Client: This site, on a helix-turn-helix transcriptional regulator from Betaproteobacteria, mixes charged side chains with hydrophobic ones along helices and loops. How does a nanobody cover the oily parts while still satisfying the polar groups?

The target: MKIGNRIRESREQKTLSQSELARRLGVSQPTVSDWENGKTEPSVDNLRTLAVELDVWFEWIVTGRGPRDFRPEVQEAQREYRVERELPADERHLQAVYRRLPPARREALLEFLKHWS

The starting nanobody: QVQLVESGGGLVQAGGSLRLSCAASGRTFRLKSMGWFRQAPGKEREFVAAINLYYGLTYYADSVKGRFTISRDNAKNTVYLQMNSLKPEDTAVYYCAANEYAMIQFKDEDEIAYWGQGTQVTVSS

In silico complex, binder last:
């Protein structure tokens, strides 16, 4: 699959018109159209900017290999998961139990611990 | 959800240098670009420099190319503007800006998600 097709797919996934994508990149709408139709190729810097703007990985937009969607929320959750796994085992167990509680029970537990400590 | 705090402004003689800093805090993971704008008395706010937060691509207004350098420290969520060879025409309030779009310089002011309060830079003759 060609670069232009991946640009169009990603743009349409985000519900962006060619004109709005062009405005965000500081290029003309015909420039985006020409990229998508394969008449011209974007520069490497344009491809890097496209990847950031369209929330896709640079390797994917350039080559079609690897994962497409870049999701900062998932990366933030993965960072939080790594921090959790660095805790001592008893603290990890406590955190796991806490996360399974319904919200009302979480609040009650925190209020109890506030007064007990 | 994002706060921007500028520092480093002040009074400097023409030909001198200043370094501005802008520290971002809060939920910064969605930010795609940061940059600097400036506003001289009686003039509209104008773009100065921007940096892409993922690849470090930098952009400059023509009036500052070769004199100003934007850089970042991702470990501290901070961008810097090194201003060299300062001229009286550079006198302005400098504003840090951040956005969830890759190219902050192509957005109207009301489309920019986050602004700092500004720091005064005054260049005397």
């Amino acid at each position: 699959m060609k670069i232009g097709n991946r640009i169009r797919e990603s743009r349409e996934q985000k519900t962006l018109s060619q004109s709005e994508l062009a405005r965000r990149l500081g290029v003309s709408q015909p420039t985006v159209s020409d990229w998508e139709n394969g008449k011209t190729e974007p520069s490497v810097d344009n491809l890097r900017t496209l990847a950031v703007e369209l929330d896709v990985w640079f390797e994917w937009i350039v080559t079609g290999r690897g994962p497409r969607d870049f999701r900062p929320e998932v990366q933030e959750a993965q960072r939080e998961y790594r921090v959790e796994r660095e805790l001592p085992a008893d603290e990890r167990h406590l955190q796991a139990v806490y996360r399974r509680l319904p919200p009302a029970r979480r609040e009650a537990l925190l209020e109890f611990l506030k007064h007990w400590s | 959800q994002v706060q921007l705090v500028e520092s480093g402004g002040g009074l400097v003689q023409a030909g001198g240098s200043l370094r501005l800093s802008c520290a971002a805090s809060g939920r910064t993971f969605r930010l795609k670009s940061m940059g600097w704008f400036r506003q001289a008395p009686g003039k509209e706010r104008e773009f100065v420099a921007a940096i892409n937060l993922y690849y470090g691509l930098t952009y400059y207004a023509d009036s500052v190319k070769g004199r100003f350098t934007i850089s970042r420290d991702n470990a501290k969520n901070t961008v810097y503007l090194q201003m060299n060879s300062l001229k009286p025409e550079d006198t302005a309030v400098y504003y840090c800006a951040a956005n969830e779009y890759a190219m902050i310089q192509f957005k109207d002011e009301d489309e920019i998600a986050y602004w700092g309060q500004g720091t005064q830079v005054t260049v005397s003759s």

Consultant: We can take it swap by swap, comparing each variant with the parent, the best design so far. Structures and binding changes alike are computed by a model, with nothing measured at the bench. Numbering runs sequentially along each chain and follows no antibody scheme.

Client: Take Y54R, L57I and M103N. Binder Y54 rests on target V52 and F70, binder L57 on target D45, and binder M103 on target R24 and T49. Is the set neutral for binding?

Consultant: No, it's predicted to be detrimental, so the parent stays. The variant has no reliable placement, and the blame can't be divided among the swaps.

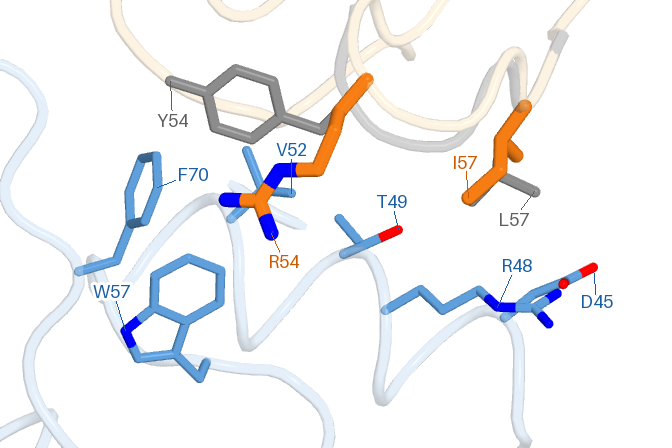
Y54R and L57I laid onto the parent's pose near target D45, V52 and F70, with old side chains gray, new ones orange and target residues blue. Each close-up shows one of several predicted models, with close polar atoms joined by dashes; the text counts only contacts that most of the models share.

Client: Binder N52, in CDR2, only grazes target V52. Does N52L make the binder less effective?

Consultant: No, more effective in the prediction, and this becomes the parent. Leucine lies against target R48 and V52, while binder K32 gains packing and a hydrogen bond to the backbone of target E53. Valine and the hydrocarbon stem of arginine probably suit leucine better than a polar amide.

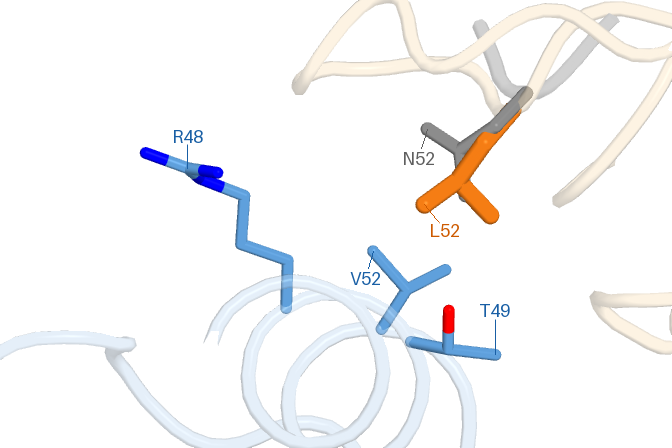
N52L beside target R48, T49 and V52.

Client: With that leucine against target R48 and V52, is L52Y tolerated without loss of affinity?

Consultant: No, predicted affinity drops sharply, and leucine stays. The model finds no convincing pose. A rigid aromatic ring may be too bulky here.

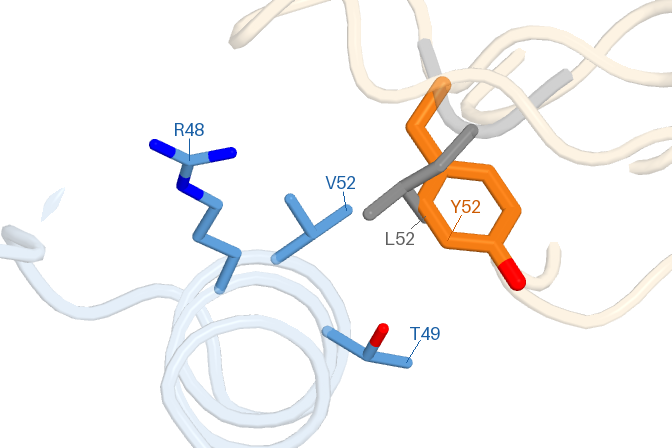
L52Y beside target R48, T49 and V52.

Client: Binder Y55 touches target R48, V52 and F58, and hydrogen-bonds to the F58 backbone. Is the Y55L variant tighter or looser than the parent?

Consultant: Much looser, as modelled, so it's set aside. Its placement is uncertain. Leucine can't make the tyrosine's hydrogen bond, which may matter in this parent.

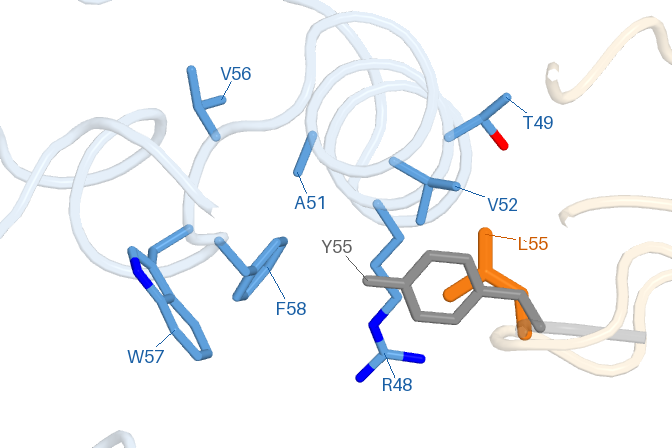
Y55L near target R48, V52 and F58.

Client: Binder L52 sits on target R48 and V52, and binder M103, in CDR3, on target L25. With L52N and M103I, does the binder hold on any differently?

Consultant: Yes, it's predicted to lose much of its hold, and the parent stands. No dependable pose emerges. Undoing the helpful leucine probably contributes, but isoleucine's share is unknown.

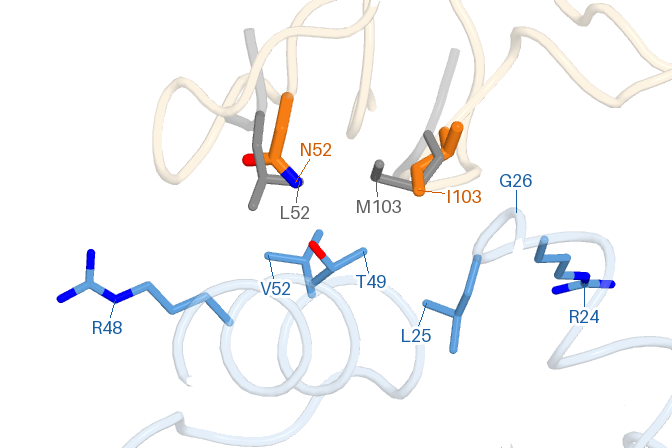
M103I and L52N near target L25, R48 and V52.

Client: From those same contacts, which way would L52N with M103N move binding?

Consultant: Steeply downward in the prediction, again without a settled pose, so we keep the parent. The shared L52N is a suspect, though neither replacement for methionine is tested alone.

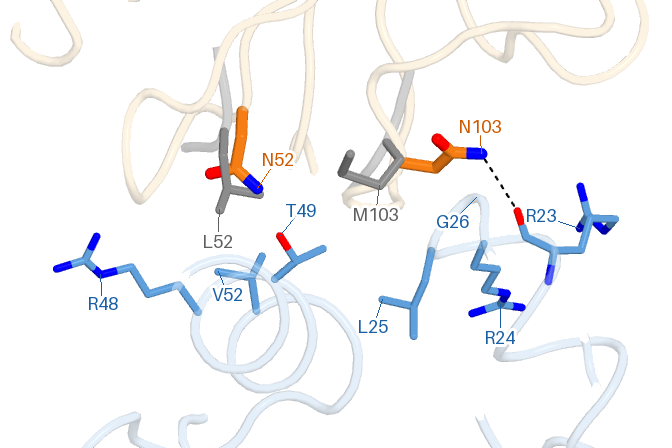
M103N and L52N near target R24, L25, R48 and V52.

Client: Now Y54R with Y55L. Binder Y54 leans on target F70, and binder Y55 has its packing and hydrogen bond at target F58. Is the pair neutral?

Consultant: No, it's predicted to be beneficial, and it becomes the parent. Binder R54 hydrogen-bonds to the backbone of target A51 and V56 and packs against target V52 and F70. Binder L55 still touches target R48, V52 and F58. Since Y55L alone fares badly, arginine makes the difference in this setting, perhaps by supplying a backbone anchor in place of the tyrosine's. Its earlier poor showing comes with other swaps and another parent.

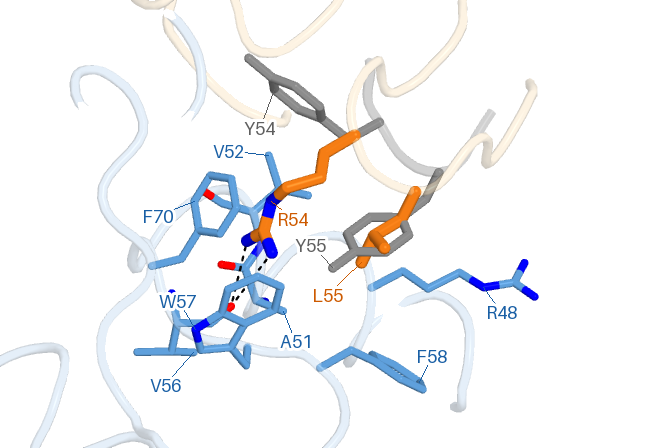
Y55L and Y54R near target A51, V52, V56, F58 and F70.

Client: Binder L55 covers target R48, V52 and F58, and binder L57 meets target D45. Do L55I and L57N make it less effective?

Consultant: Yes, less effective by prediction, so both leucines stay. Isoleucine misses target F58, and asparagine leaves target D45 and just brushes R48 and T49. Binder K32, L52 and A102 also lose some packing. Leucine's shape may cover this surface better, though either swap could be responsible.

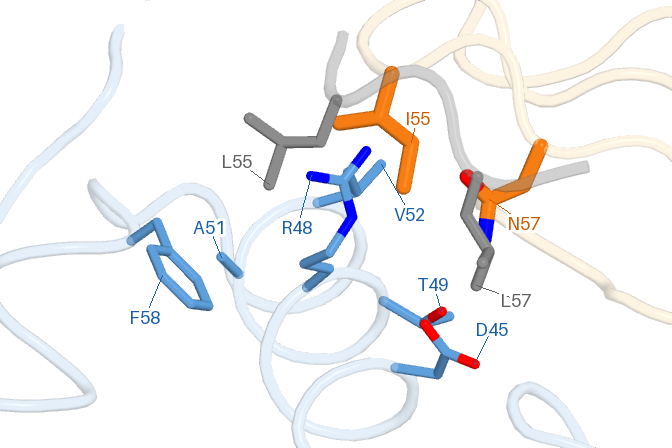
L55I and L57N near target D45, R48, V52 and F58.

Client: Consider L52N, M103T and E109A. Binder L52 touches target R48, T49 and V52. Binder M103 lies on target L25 and G26, with a backbone-to-backbone hydrogen bond to target R24. Binder E109 has no lasting contact. Are these tolerated?

Consultant: No, a lot of predicted affinity is lost, and the parent remains. Binder N52 keeps only target V52. Threonine hydrogen-bonds to the target R24 backbone but gives up L25 and G26. Binder L55 also loses target F58, so thinner packing across both loops is a plausible cause.

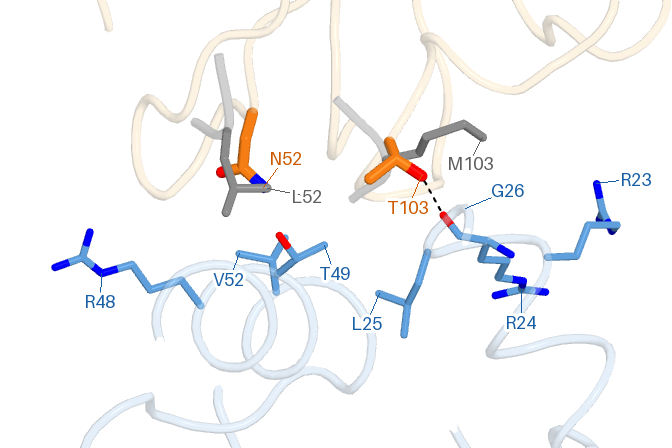
M103T and L52N near target R24, L25, R48 and V52.

Client: Binder Y101 hydrogen-bonds to target R23 and lies along target R24. Is Y101A tighter or looser?

Consultant: Looser, in the model, so tyrosine stays. Alanine loses both arginines and hardly reaches target E53, and the backbone bond between binder M103 and target R24 disappears. New contacts elsewhere, including a hydrogen bond from binder Y59 to target T49, don't compensate. The tyrosine probably helps position CDR3.

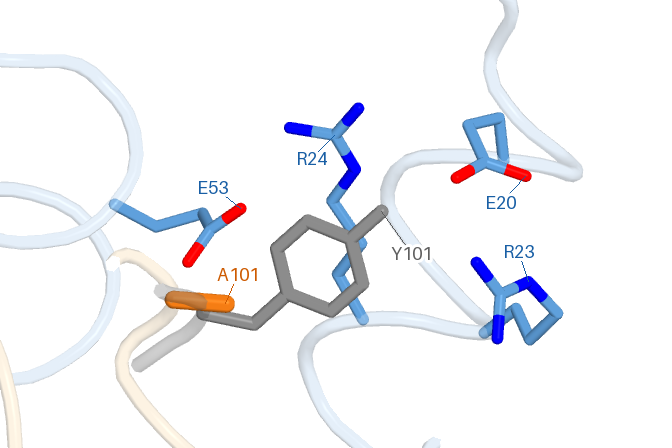
Y101A near target R23, R24 and E53.

Client: Binder F29, in CDR1, rests on target P72, E73 and E76, and binder Y101 engages those arginines. Do F29V and Y101W change the hold?

Consultant: Yes, the predicted hold weakens, and neither is kept. Valine touches the same residues. Tryptophan packs against target R23 and R24 without the hydrogen bond, and binder M103 again loses its backbone bond. That echoes the alanine variant and suggests the tyrosine hydroxyl matters, though valine may contribute.

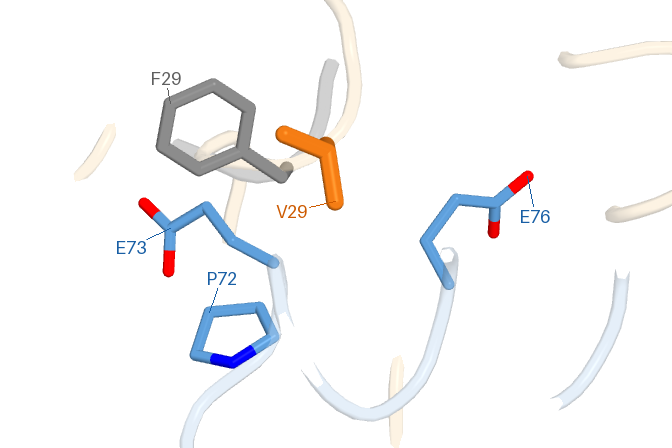
F29V beside target P72, E73 and E76.

Client: Binder R54 bonds to the backbone of target A51 and V56. Binder A102 sits against target T49, V52 and E53, its backbone hydrogen-bonding to E53. Which way do R54V and A102T move binding?

Consultant: Far downward, as computed, leaving the parent in place. There's no trustworthy pose. Valine can't supply arginine's hydrogen bonds, and threonine may crowd the alanine's spot, but the effects can't be separated.

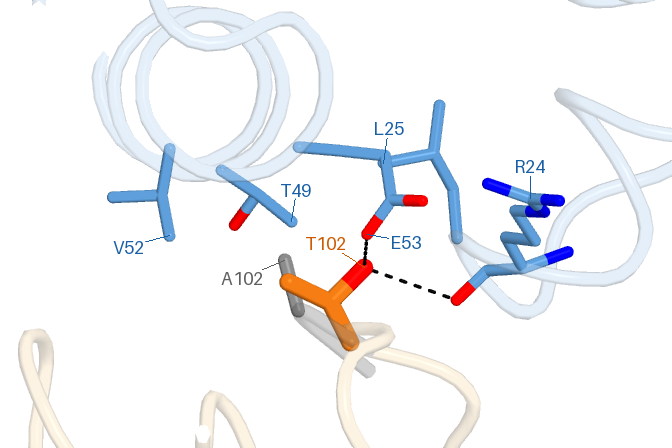
A102T near target T49, V52 and E53.

Client: Binder L57 touches target D45, and binder M103 meets target R24, L25 and G26. Are L57H and M103N neutral together?

Consultant: No, they're predicted to be strongly detrimental and aren't carried forward. Histidine trades target D45 for packing and a hydrogen bond with target R48, while asparagine keeps methionine's partners. Binder L55 loses target F58, and binder A102 its packing on target E53. Those changes don't readily explain so large a drop.

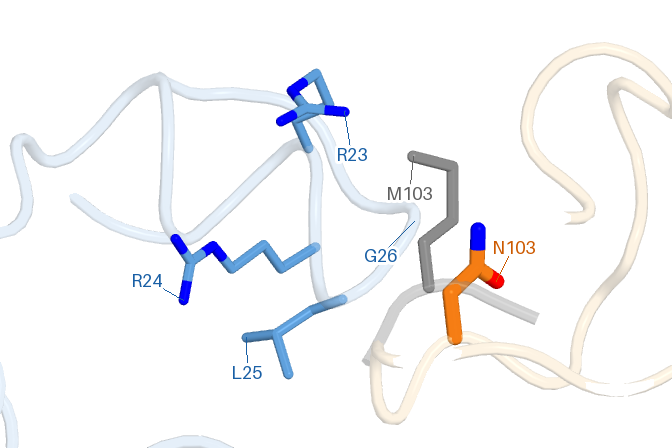
M103N near target R24, L25 and G26.

Client: Try L53T, M103K and Q105N. Binder L53 and Q105 have no persistent target contact, and binder M103 has those same partners. Is the binder less effective?

Consultant: No, it's predicted to be more effective, and all three enter the parent. Binder N105 adds a hydrogen bond to the backbone of target G26. Lysine preserves the backbone bond to target R24 and the packing on target L25 and G26, its long stem perhaps standing in for methionine. Threonine makes no steady contact. The added bond is a plausible reason, but no swap is isolated.

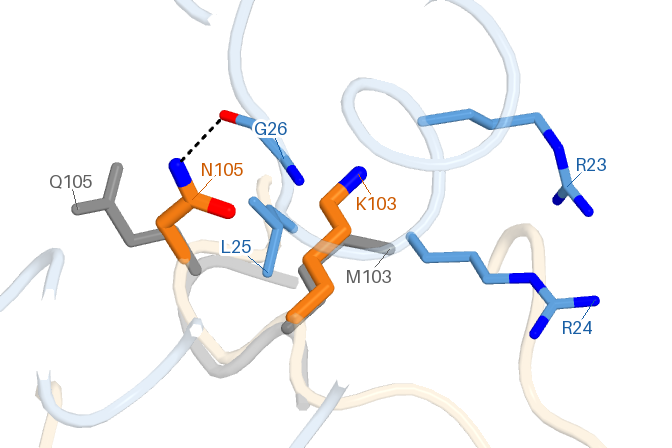
M103K and Q105N near target R24, L25 and G26.

Client: Binder L52 lies on target R48, T49 and V52, and binder L57 on target D45. Are L52F and L57G tolerated?

Consultant: No, modelled affinity falls heavily, so the parent is unchanged. The pose is unresolved. Phenylalanine may be too bulky, as suspected for tyrosine, while glycine removes a packing side chain and may loosen the loop.

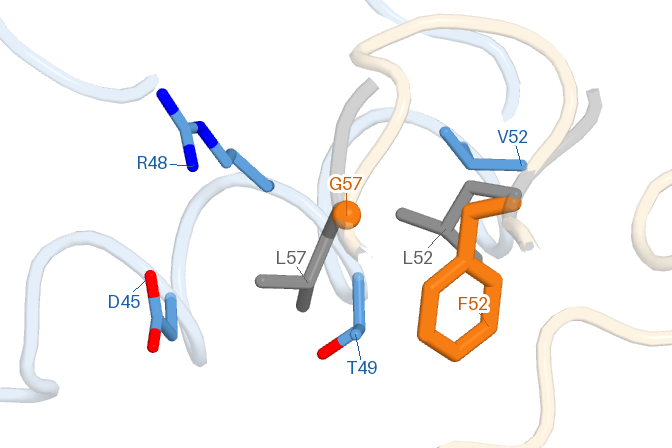
L52F and L57G laid onto the parent's pose near target D45, R48, T49 and V52.

Client: What of L55I, L57D and N105D? Binder L55 touches target R48, V52 and F58, binder L57 target D45, and binder N105 the target G26 backbone. Tighter or looser?

Consultant: Far looser by prediction, with no credible placement, so none is kept. Aspartate at binder 57 could repel target D45, and at binder 105 it lacks asparagine's side-chain hydrogen-bond donor. Any of the swaps may contribute.

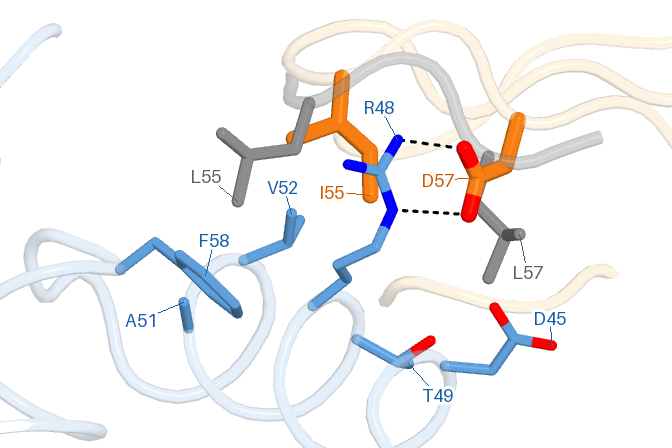
L55I and L57D near target D45, R48, V52 and F58.

Client: Binder F29 covers target P72, E73 and E76. Binder A102 nestles against target T49, V52 and E53, with backbone bonds to target R24 and E53. Do F29H and A102Y alter the hold?

Consultant: Yes, the model expects a much weaker hold, and the parent stays. It can't place this variant with confidence. Tyrosine probably overfills the alanine's space, though the more polar histidine may also cost something.

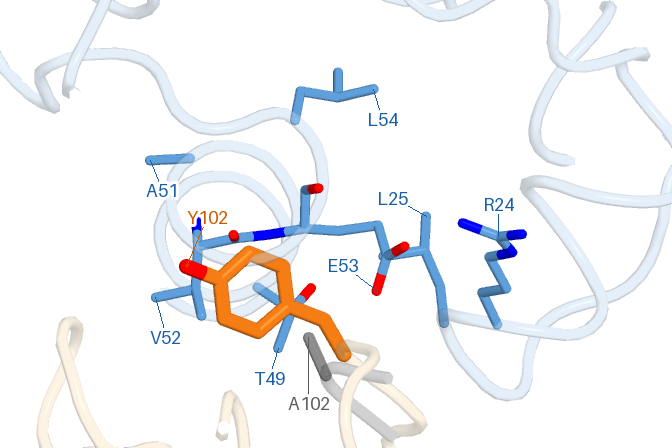
A102Y laid onto the parent's pose near target R24, T49, V52 and E53.

Client: Which design comes out best overall?

Consultant: The one carrying N52L, L53T, Y54R, Y55L, M103K and Q105N. It's predicted to bind far better than the start, with a confidently modelled interface.

Its sequence: QVQLVESGGGLVQAGGSLRLSCAASGRTFRLKSMGWFRQAPGKEREFVAAILTRLGLTYYADSVKGRFTISRDNAKNTVYLQMNSLKPEDTAVYYCAANEYAKINFKDEDEIAYWGQGTQVTVSS

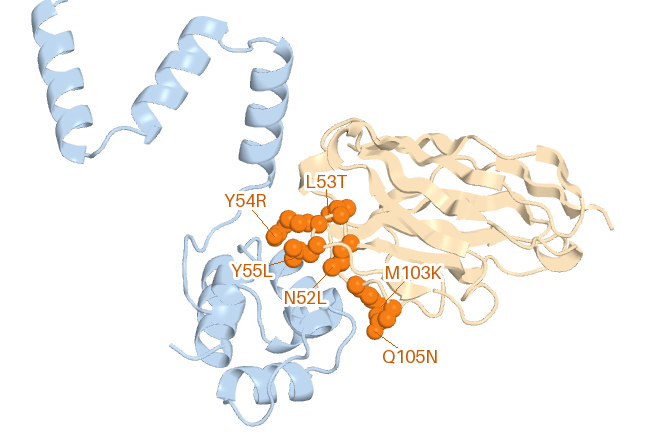
The whole final complex, with the target pale blue, the binder pale orange and side chains that differ from the start as orange spheres.

Client: So what does this target want from a binder?

Consultant: The predictions favor nonpolar cover around target R48 and V52, flanked by hydrogen bonds to the target's backbone. In the binder's CDR2, that means leucine at 52, arginine at 54 together with leucine at 55, and leucine retained at 57. In CDR3, they favor tyrosine at 101 against target R23 and R24. The best design also has a small alanine at 102, a long side chain at 103 and an amide at 105 reaching target G26, though those are tested only in combinations. In CDR1, binder F29 covers target P72, and binder K32 forms a salt bridge with target D55.

They argue against aromatics or asparagine at binder 52, leucine at 55 without arginine at 54, and removing the tyrosine at 101. More tentatively, avoid bulk at 102 and an acid facing target D45.